The starting design is a nanobody that sits across strands and loops of its target, an Imm27 family immunity protein from Rufibacter sediminis. Nothing here has been made or assayed, so all structures and binding effects are predictions.

Target: MRSLYKISLSGRMKLKKEEKELIGHWRVDGMLMKLDDVSQRIKELTESHLLKIATDESGWKVLYKDQEDGRFWELVYSESQMHGGGAPTLVHLSEAEAKESYMVVS

Starting design: QVQLVESGGGLVQPGGSLRLSCAASRSISRFLLMGWYRQAPGKERESVASHFIGGSTWYADSVKGRFTISRDNAKNTVYLQMNSLKPEDTAVYYCTTGEPHKWDFSWGQGTQVTVSS

Backbone model:
């Protein structure tokens, strides 16, 4: 049996205090173009751990809140040409940044 | 759901060319990726070419220099120009796309390409 901390908090399903951003990339895995493991973690976090709060006017950016510690996180899509563009990035926002960008207050 | 329809496959001799089309049921300007996979009988699927929203492209080594992916936003269509075709290119070719905030990729029904003398 895993430790109680590991069982209650999956390492991939929780954002650590020191994490500030998760940067996804496209990569070839075997013979298939796929989103990488960080991108899959972002998917899992946004689907089952983080609470969706708002979408920006463009529909491209989504604000989430981690209800365990109250931190805000923004899902965006990379514009970098070096990594194929369009891979997800999850970025911590302060409460002030979230309010400015999404007109919300916790 | 976006619907994807592939066309342009057929029977061609080695050294020939084909252009595949993938028509989307709605605007492709917001798609993170549009790409092509292929699968030959008894083989694993493989990605062939990808066109990313930022404009960059990727090609598998086996097709680099022979295949070109492009998109026409006005027609909601992505193309795969296949030149210098080889028997090893024989496969069903599938168009795929990813949209923002949707983690599962959409796939079309495929179009058969057969390269044989």
């Amino acid at each position: 049996m895993r430790s109680l901390y590991k069982i209650s908090l999956s390492g991939r399903m929780k954002l650590k205090k020191e994490e500030k951003e998760l940067i996804g990339h496209w990569r070839v895995d075997g013979m298939l173009m796929k989103l990488d493991d960080v991108s899959q973690r972002i998917k899992e976090l946004t689907e089952s751990h983080l609470l969706k709060i708002a979408t920006d006017e463009s529909g491209w950016k989504v604000l989430y809140k981690d209800q365990e510690d109250g931190r805000f996180w923004e899902l965006v899509y990379s514009e970098s040409q070096m990594h194929g563009g369009g891979a997800p990035t999850l970025v911590h926002l302060s409460e002030a940044e979230a309010k400015e960008s999404y007109m919300v207050v916790s | 759901q976006v619907q994807l329809v592939e066309s342009g496959g057929g029977l061609v001799q080695p050294g020939g060319s084909l252009r595949l089309s993938c028509a989307a049921s709605r605007s492709i300007s917001r798609f993170l990726l549009m790409g092509w996979y292929r699968q030959a009988p008894g083989k694993e699927r493989e990605s062939v070419a990808s066109h990313f929203i930022g404009g960059s492209t990727w090609y598998a080594d086996s097709v680099k220099g022979r295949f070109t992916i492009s998109r026409d936003n006005a027609k909601n269509t992505v193309y795969l120009q296949m030149n210098s075709l080889k028997p090893e290119d024989t496969a069903v070719y599938y168009c795929t796309t990813g949209e923002p905030h949707k983690w599962d990729f959409s796939w079309g029904q495929g179009t058969q390409v057969t390269v044989s003398s």

Numbering runs sequentially along each chain, not by an antibody scheme. Binder L33, F52 and F105 gather around the target's strand residue W26, while binder R30, I53 and P100 meet its loop residue W60. Framework residues Y37 and S47 hydrogen-bond to the backbone of target M33. Each candidate is built on the baseline, the best design so far.

Checked in silico, F to G at position 52 looks like a major downgrade. This CDR2 phenylalanine rests against target W26, M33 and G84, and with glycine there is no reliable pose. Removing the ring probably leaves a hollow between those residues.

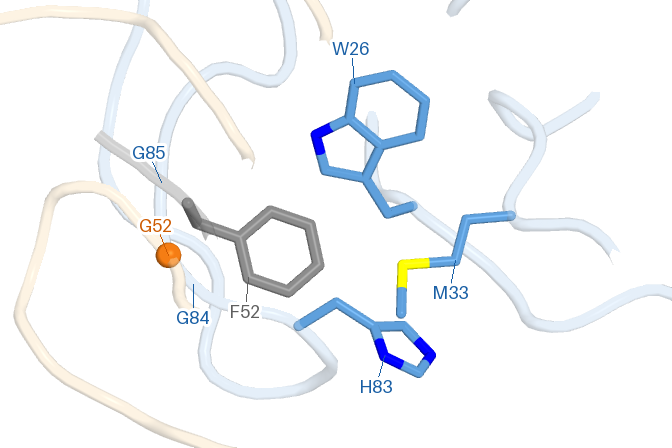
F to G at position 52 near target W26, M33 and G84, with the old side chain gray, the new one orange and the target blue. The close-ups each come from a single predicted structure, whose polar contacts are dashed; the description keeps to bonds found in a majority of the models.

After S to D at position 50, I to P at position 53 and S to D at position 56, predicted binding is far worse than the baseline's. In CDR2, I53 lies against target W60, while the serines only graze M33 (S50) and Q81 and G84 (S56). The candidate has no dependable pose. Proline's rigidity or the added negative charge could be responsible.

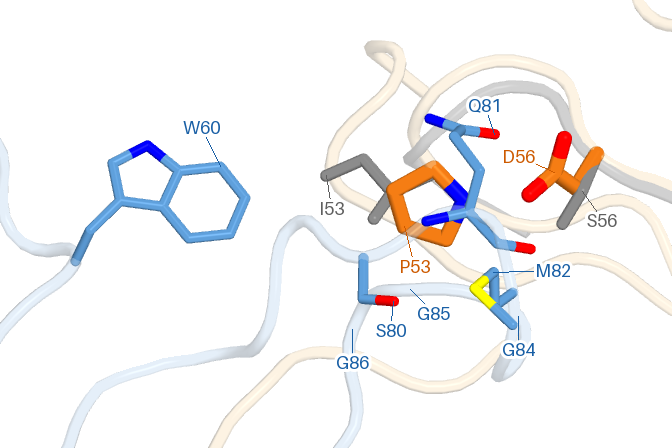
I to P at position 53 and S to D at position 56, overlaid on the baseline pose near target W60, Q81 and G84.

Per the model, G to M at position 55, H to N at position 101 and F to Y at position 105 together probably cut affinity sharply. Binder G55 has no lasting contact, but in CDR3, H101 hydrogen-bonds to target G59 and Y77 and leans on V62, and F105 touches W26. The placement becomes uncertain, and no one change can be blamed.

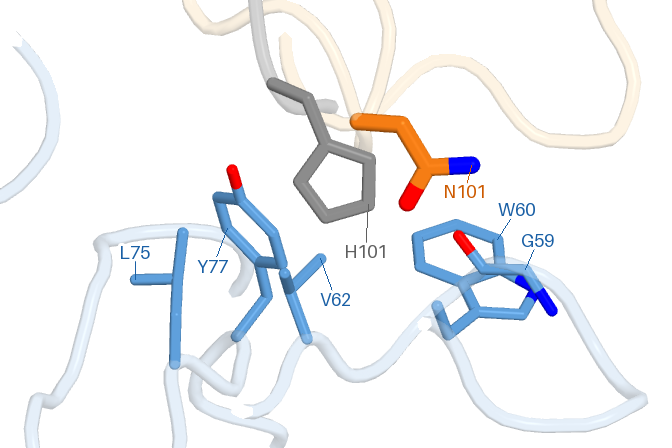
H to N at position 101, overlaid on the baseline pose near target G59, V62 and Y77.

The candidate with L to I at position 33 is predicted to perform better than the baseline. Both side chains press on target W26 from CDR1, and a backbone hydrogen bond from binder G54 to target Q81 disappears, so the contacts do not explain the gain. Isoleucine's earlier branch point may fit more snugly. I33 joins the baseline.

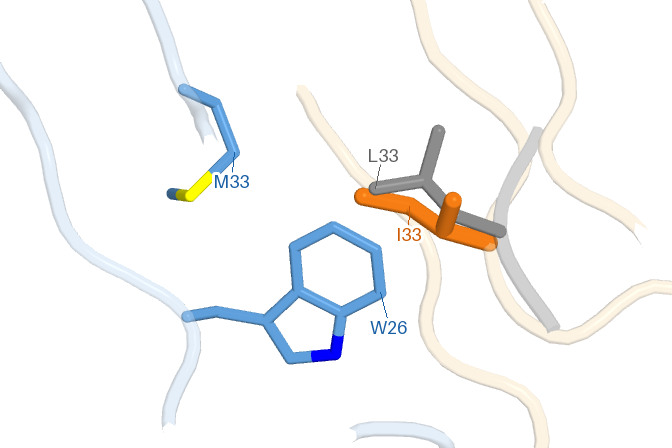
L to I at position 33, beside target W26 and M33.

With W to Y at position 58, the complex is expected to form much less readily. The CDR2 tryptophan covers target V28 and M33, and tyrosine yields no trustworthy pose. These nonpolar strand residues seem to need the broader indole ring.

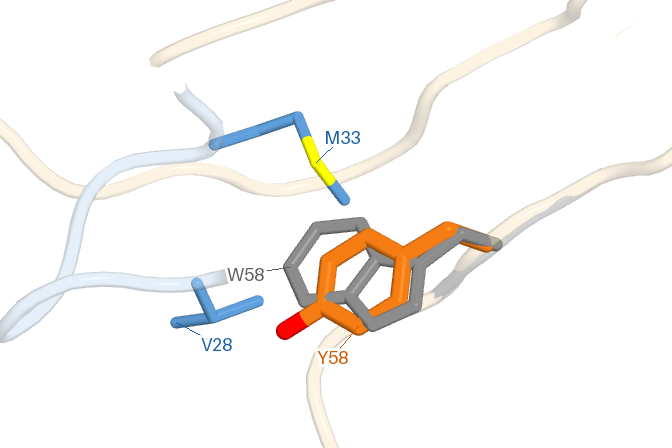
W to Y at position 58, overlaid on the baseline pose near target V28 and M33.

F to E at position 52 badly hurts computed binding. The model cannot settle on a placement. Glutamate trades the ring for a charge beside target W26 and M33, where shedding its water is likely to be costly.

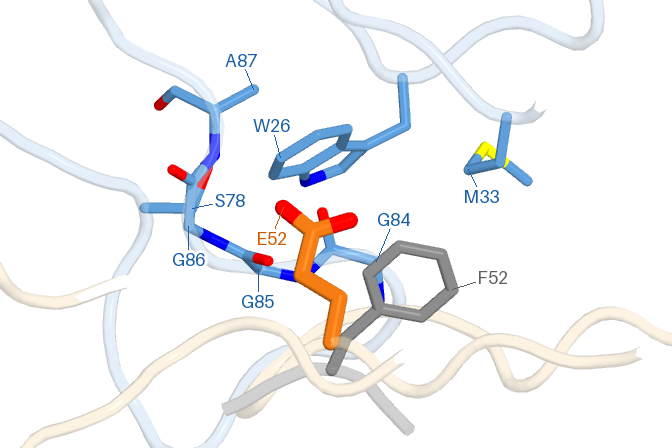
F to E at position 52, overlaid on the baseline pose near target W26, M33 and G84.

In silico, F to L at position 105 looks like a steep step down. Leucine only brushes target W26, which the phenylalanine packs against. New contacts from binder F52 to target G85 and binder S56 to target Q81 do not compensate, suggesting that the ring's reach matters as well as its hydrophobicity.

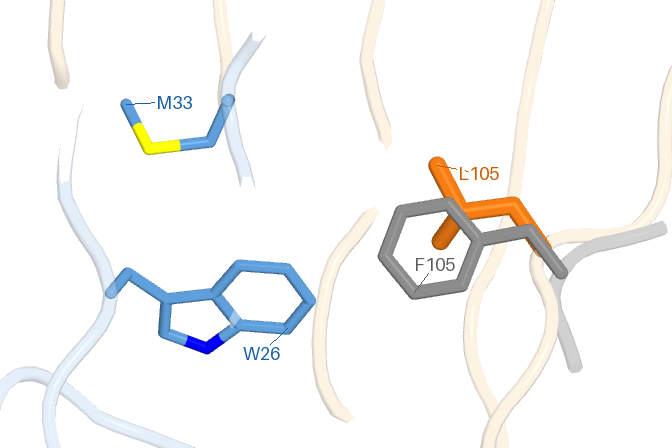
F to L at position 105, beside target W26 and M33.

Predicted binding after G to S at position 54 is on par with the baseline's. The CDR2 glycine skims target S80, Q81 and G85, whereas serine hydrogen-bonds to the backbone of G84. That bond may only repay the cost of displacing water. The baseline keeps glycine.

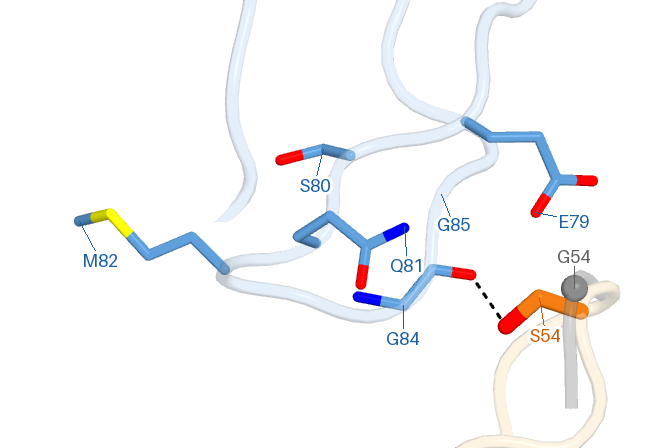
G to S at position 54, beside target S80, Q81, G84 and G85.

Per the model, F to L at position 52, W to H at position 58 and F to S at position 105 probably lower affinity greatly. Each shrinks an aromatic side chain lying on target W26, V28 or M33, and no clear pose emerges. Lost nonpolar coverage is a plausible shared cause.

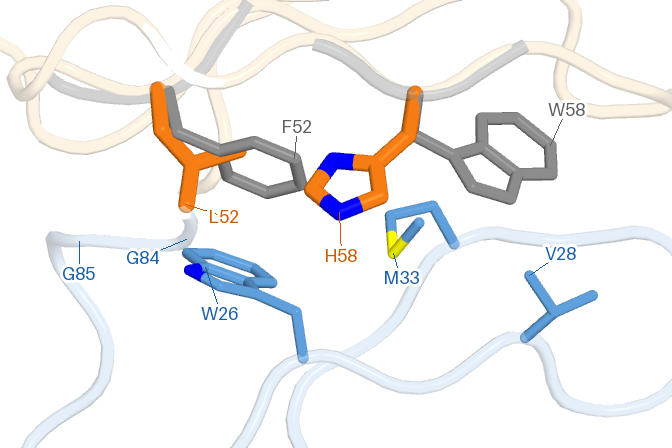
F to L at position 52 and W to H at position 58, overlaid on the baseline pose near target W26, V28 and M33.

The candidate with I to E at position 53 performs far worse than the baseline in the prediction. Isoleucine nestles against target W60 and G85, while glutamate leaves the pose unresolved. The tryptophan face probably prefers a hydrocarbon neighbor to a carboxylate.

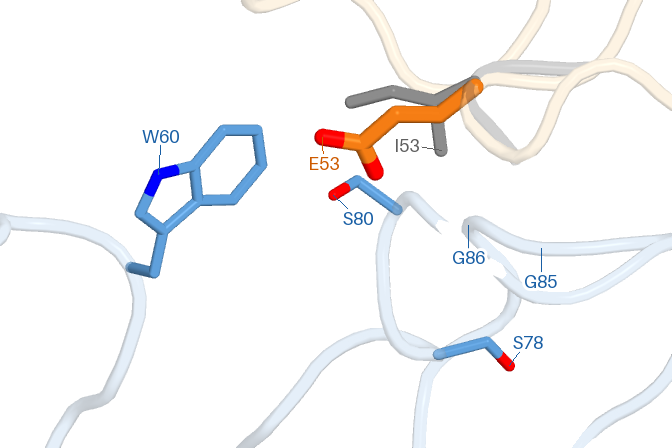
I to E at position 53, overlaid on the baseline pose near target W60 and G85.

With R to I at position 30, I to W at position 33 and W to A at position 58, the modelled complex forms far less readily. The changes remove an arginine that hydrogen-bonds to target S58 and lies on W60, add bulk beside W26, and take the ring off V28 and M33. Any of these could explain the lack of a reliable pose.

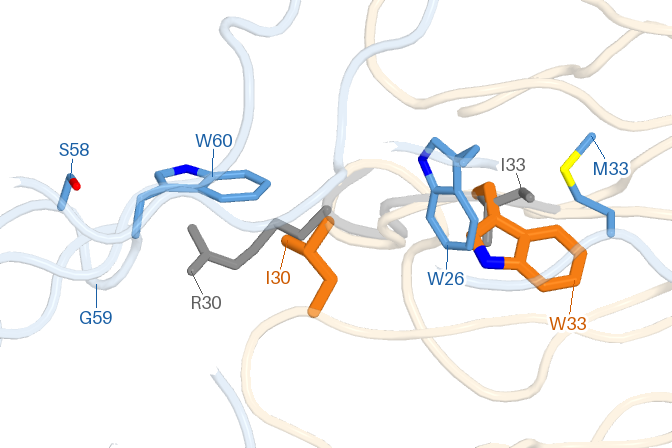
R to I at position 30 and I to W at position 33, overlaid on the baseline pose near target W26, S58 and W60.

G to K at position 55 severely hurts predicted binding. This CDR2 glycine has no persistent target contact, so lost contacts do not explain why the pose becomes uncertain. The loop may need glycine's flexibility or lack room for a long side chain, which would also fit the earlier methionine candidate.

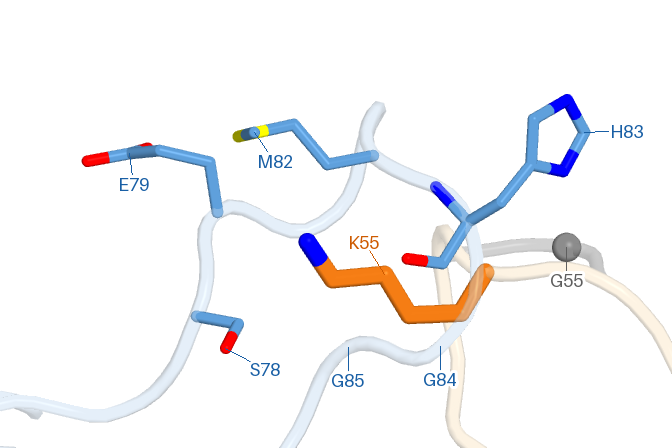
G to K at position 55, overlaid on the baseline pose near target M82, H83 and G84.

Checked in silico, L to Y at position 32 looks like a downgrade. Tyrosine keeps the CDR1 leucine's contacts with target Y77 and G86 and adds W60. However, binder R30 loses its packing on W60, and binder H101 loses its packing and a hydrogen bond with Y77. The larger ring appears to crowd its neighbors.

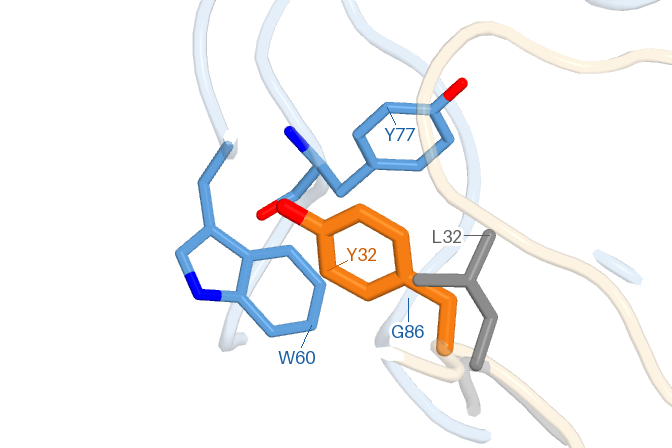
L to Y at position 32, beside target W60, Y77 and G86.

After R to W at position 30, computed binding falls far below the baseline's, with no convincing pose. From CDR1, arginine can both lie along target W60 and donate a hydrogen bond to the S58 backbone. Neither tryptophan nor the earlier isoleucine is likely to manage both.

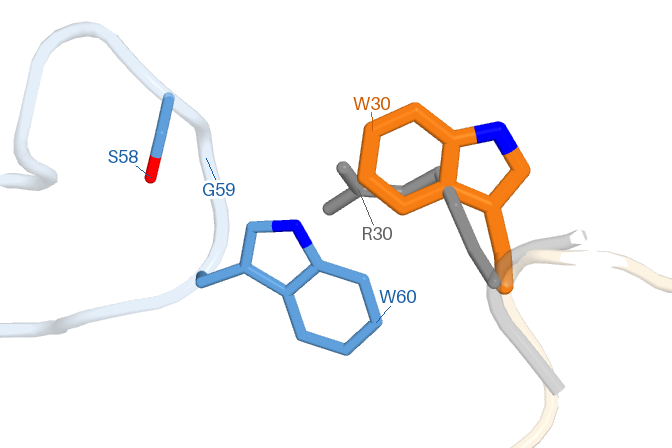
R to W at position 30, overlaid on the baseline pose near target S58, G59 and W60.

Per the model, F to Y at position 52, S to G at position 56 and F to S at position 105 probably weaken affinity drastically. They add a hydroxyl near target W26 and M33, remove a serine that now hydrogen-bonds to the G84 backbone, and take a ring off W26. The placement is unreliable, and the effects cannot be separated.

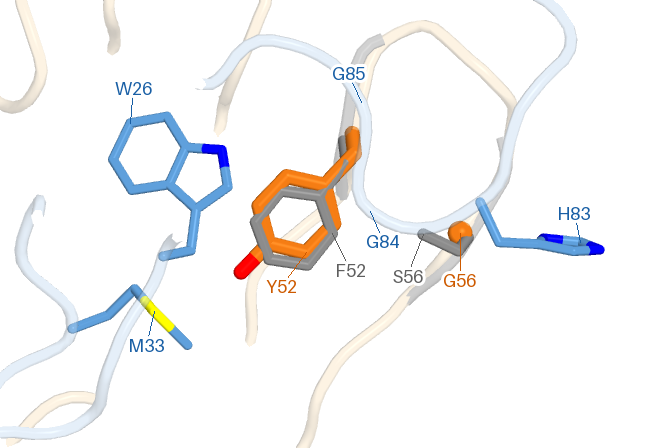
F to Y at position 52 and S to G at position 56, overlaid on the baseline pose near target W26, M33 and G84.

The candidate with G to L at position 98 is predicted to outperform the baseline. The CDR3 glycine makes no regular contact, whereas leucine reaches target W26, probably filling a gap in the nonpolar cluster around that ring. L98 is carried forward.

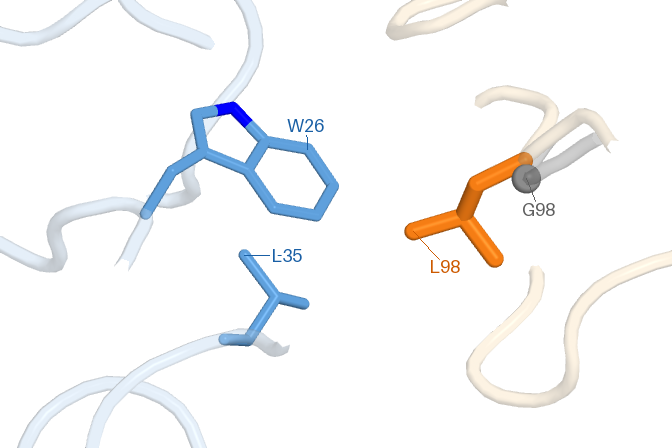
G to L at position 98, beside target W26 and L35.

With S to L at position 29, H to F at position 101 and K to Q at position 102, the complex is expected to form more readily. Positions 29 and 102 make no sustained target contact before or after. Binder F101 gives up the histidine's side-chain hydrogen bonds, keeps the backbone bond to target Y77, and spreads across G59, W60, K61, V62, L75 and Y77. Binder R30 shifts its hydrogen bond from target S58 to G59. Filling this largely nonpolar site is a plausible explanation, though no candidate isolates it. All three changes are kept.

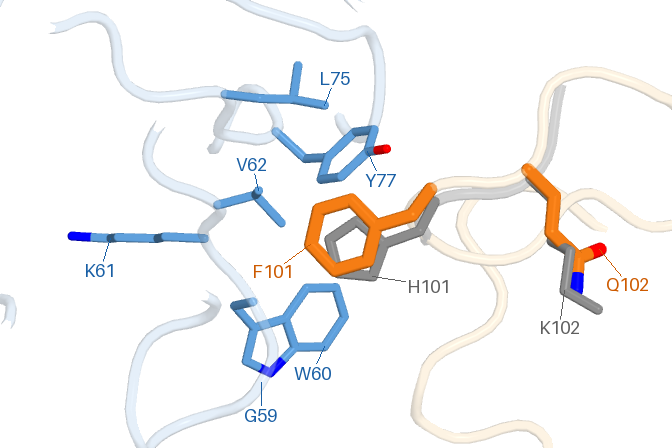
H to F at position 101 and K to Q at position 102, with target W60, V62, L75 and Y77.

The best design overall carries L29, I33, L98, F101 and Q102. It is predicted to bind far better than the start, with a confidently modelled interface.

Final design: QVQLVESGGGLVQPGGSLRLSCAASRSILRFLIMGWYRQAPGKERESVASHFIGGSTWYADSVKGRFTISRDNAKNTVYLQMNSLKPEDTAVYYCTTLEPFQWDFSWGQGTQVTVSS

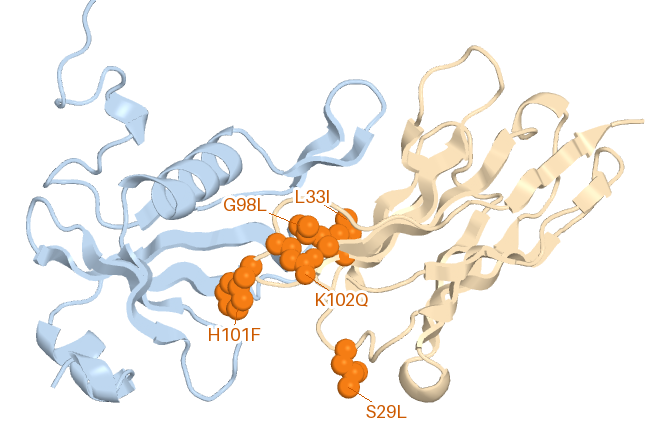
The whole final complex, with the target pale blue, the binder pale orange and the changed side chains as orange spheres.

For this target, the predictions favor close nonpolar packing in two areas. Around target W26, V28 and M33, they favor aliphatic I33 and L98 on the binder, with the rings of F52, W58 and F105. Around target W60 and Y77, they favor binder L32, I53 and a hydrogen-bonding R30, with F101 supported only as part of a combined change. The framework's hydrogen bonds to the target backbone and the contacts of binder P100 and W103 persist, but those residues are never varied. The predictions argue against shrinking the aromatics, putting negative charge at binder positions 52 or 53, enlarging position 32, or replacing G55 with a long side chain.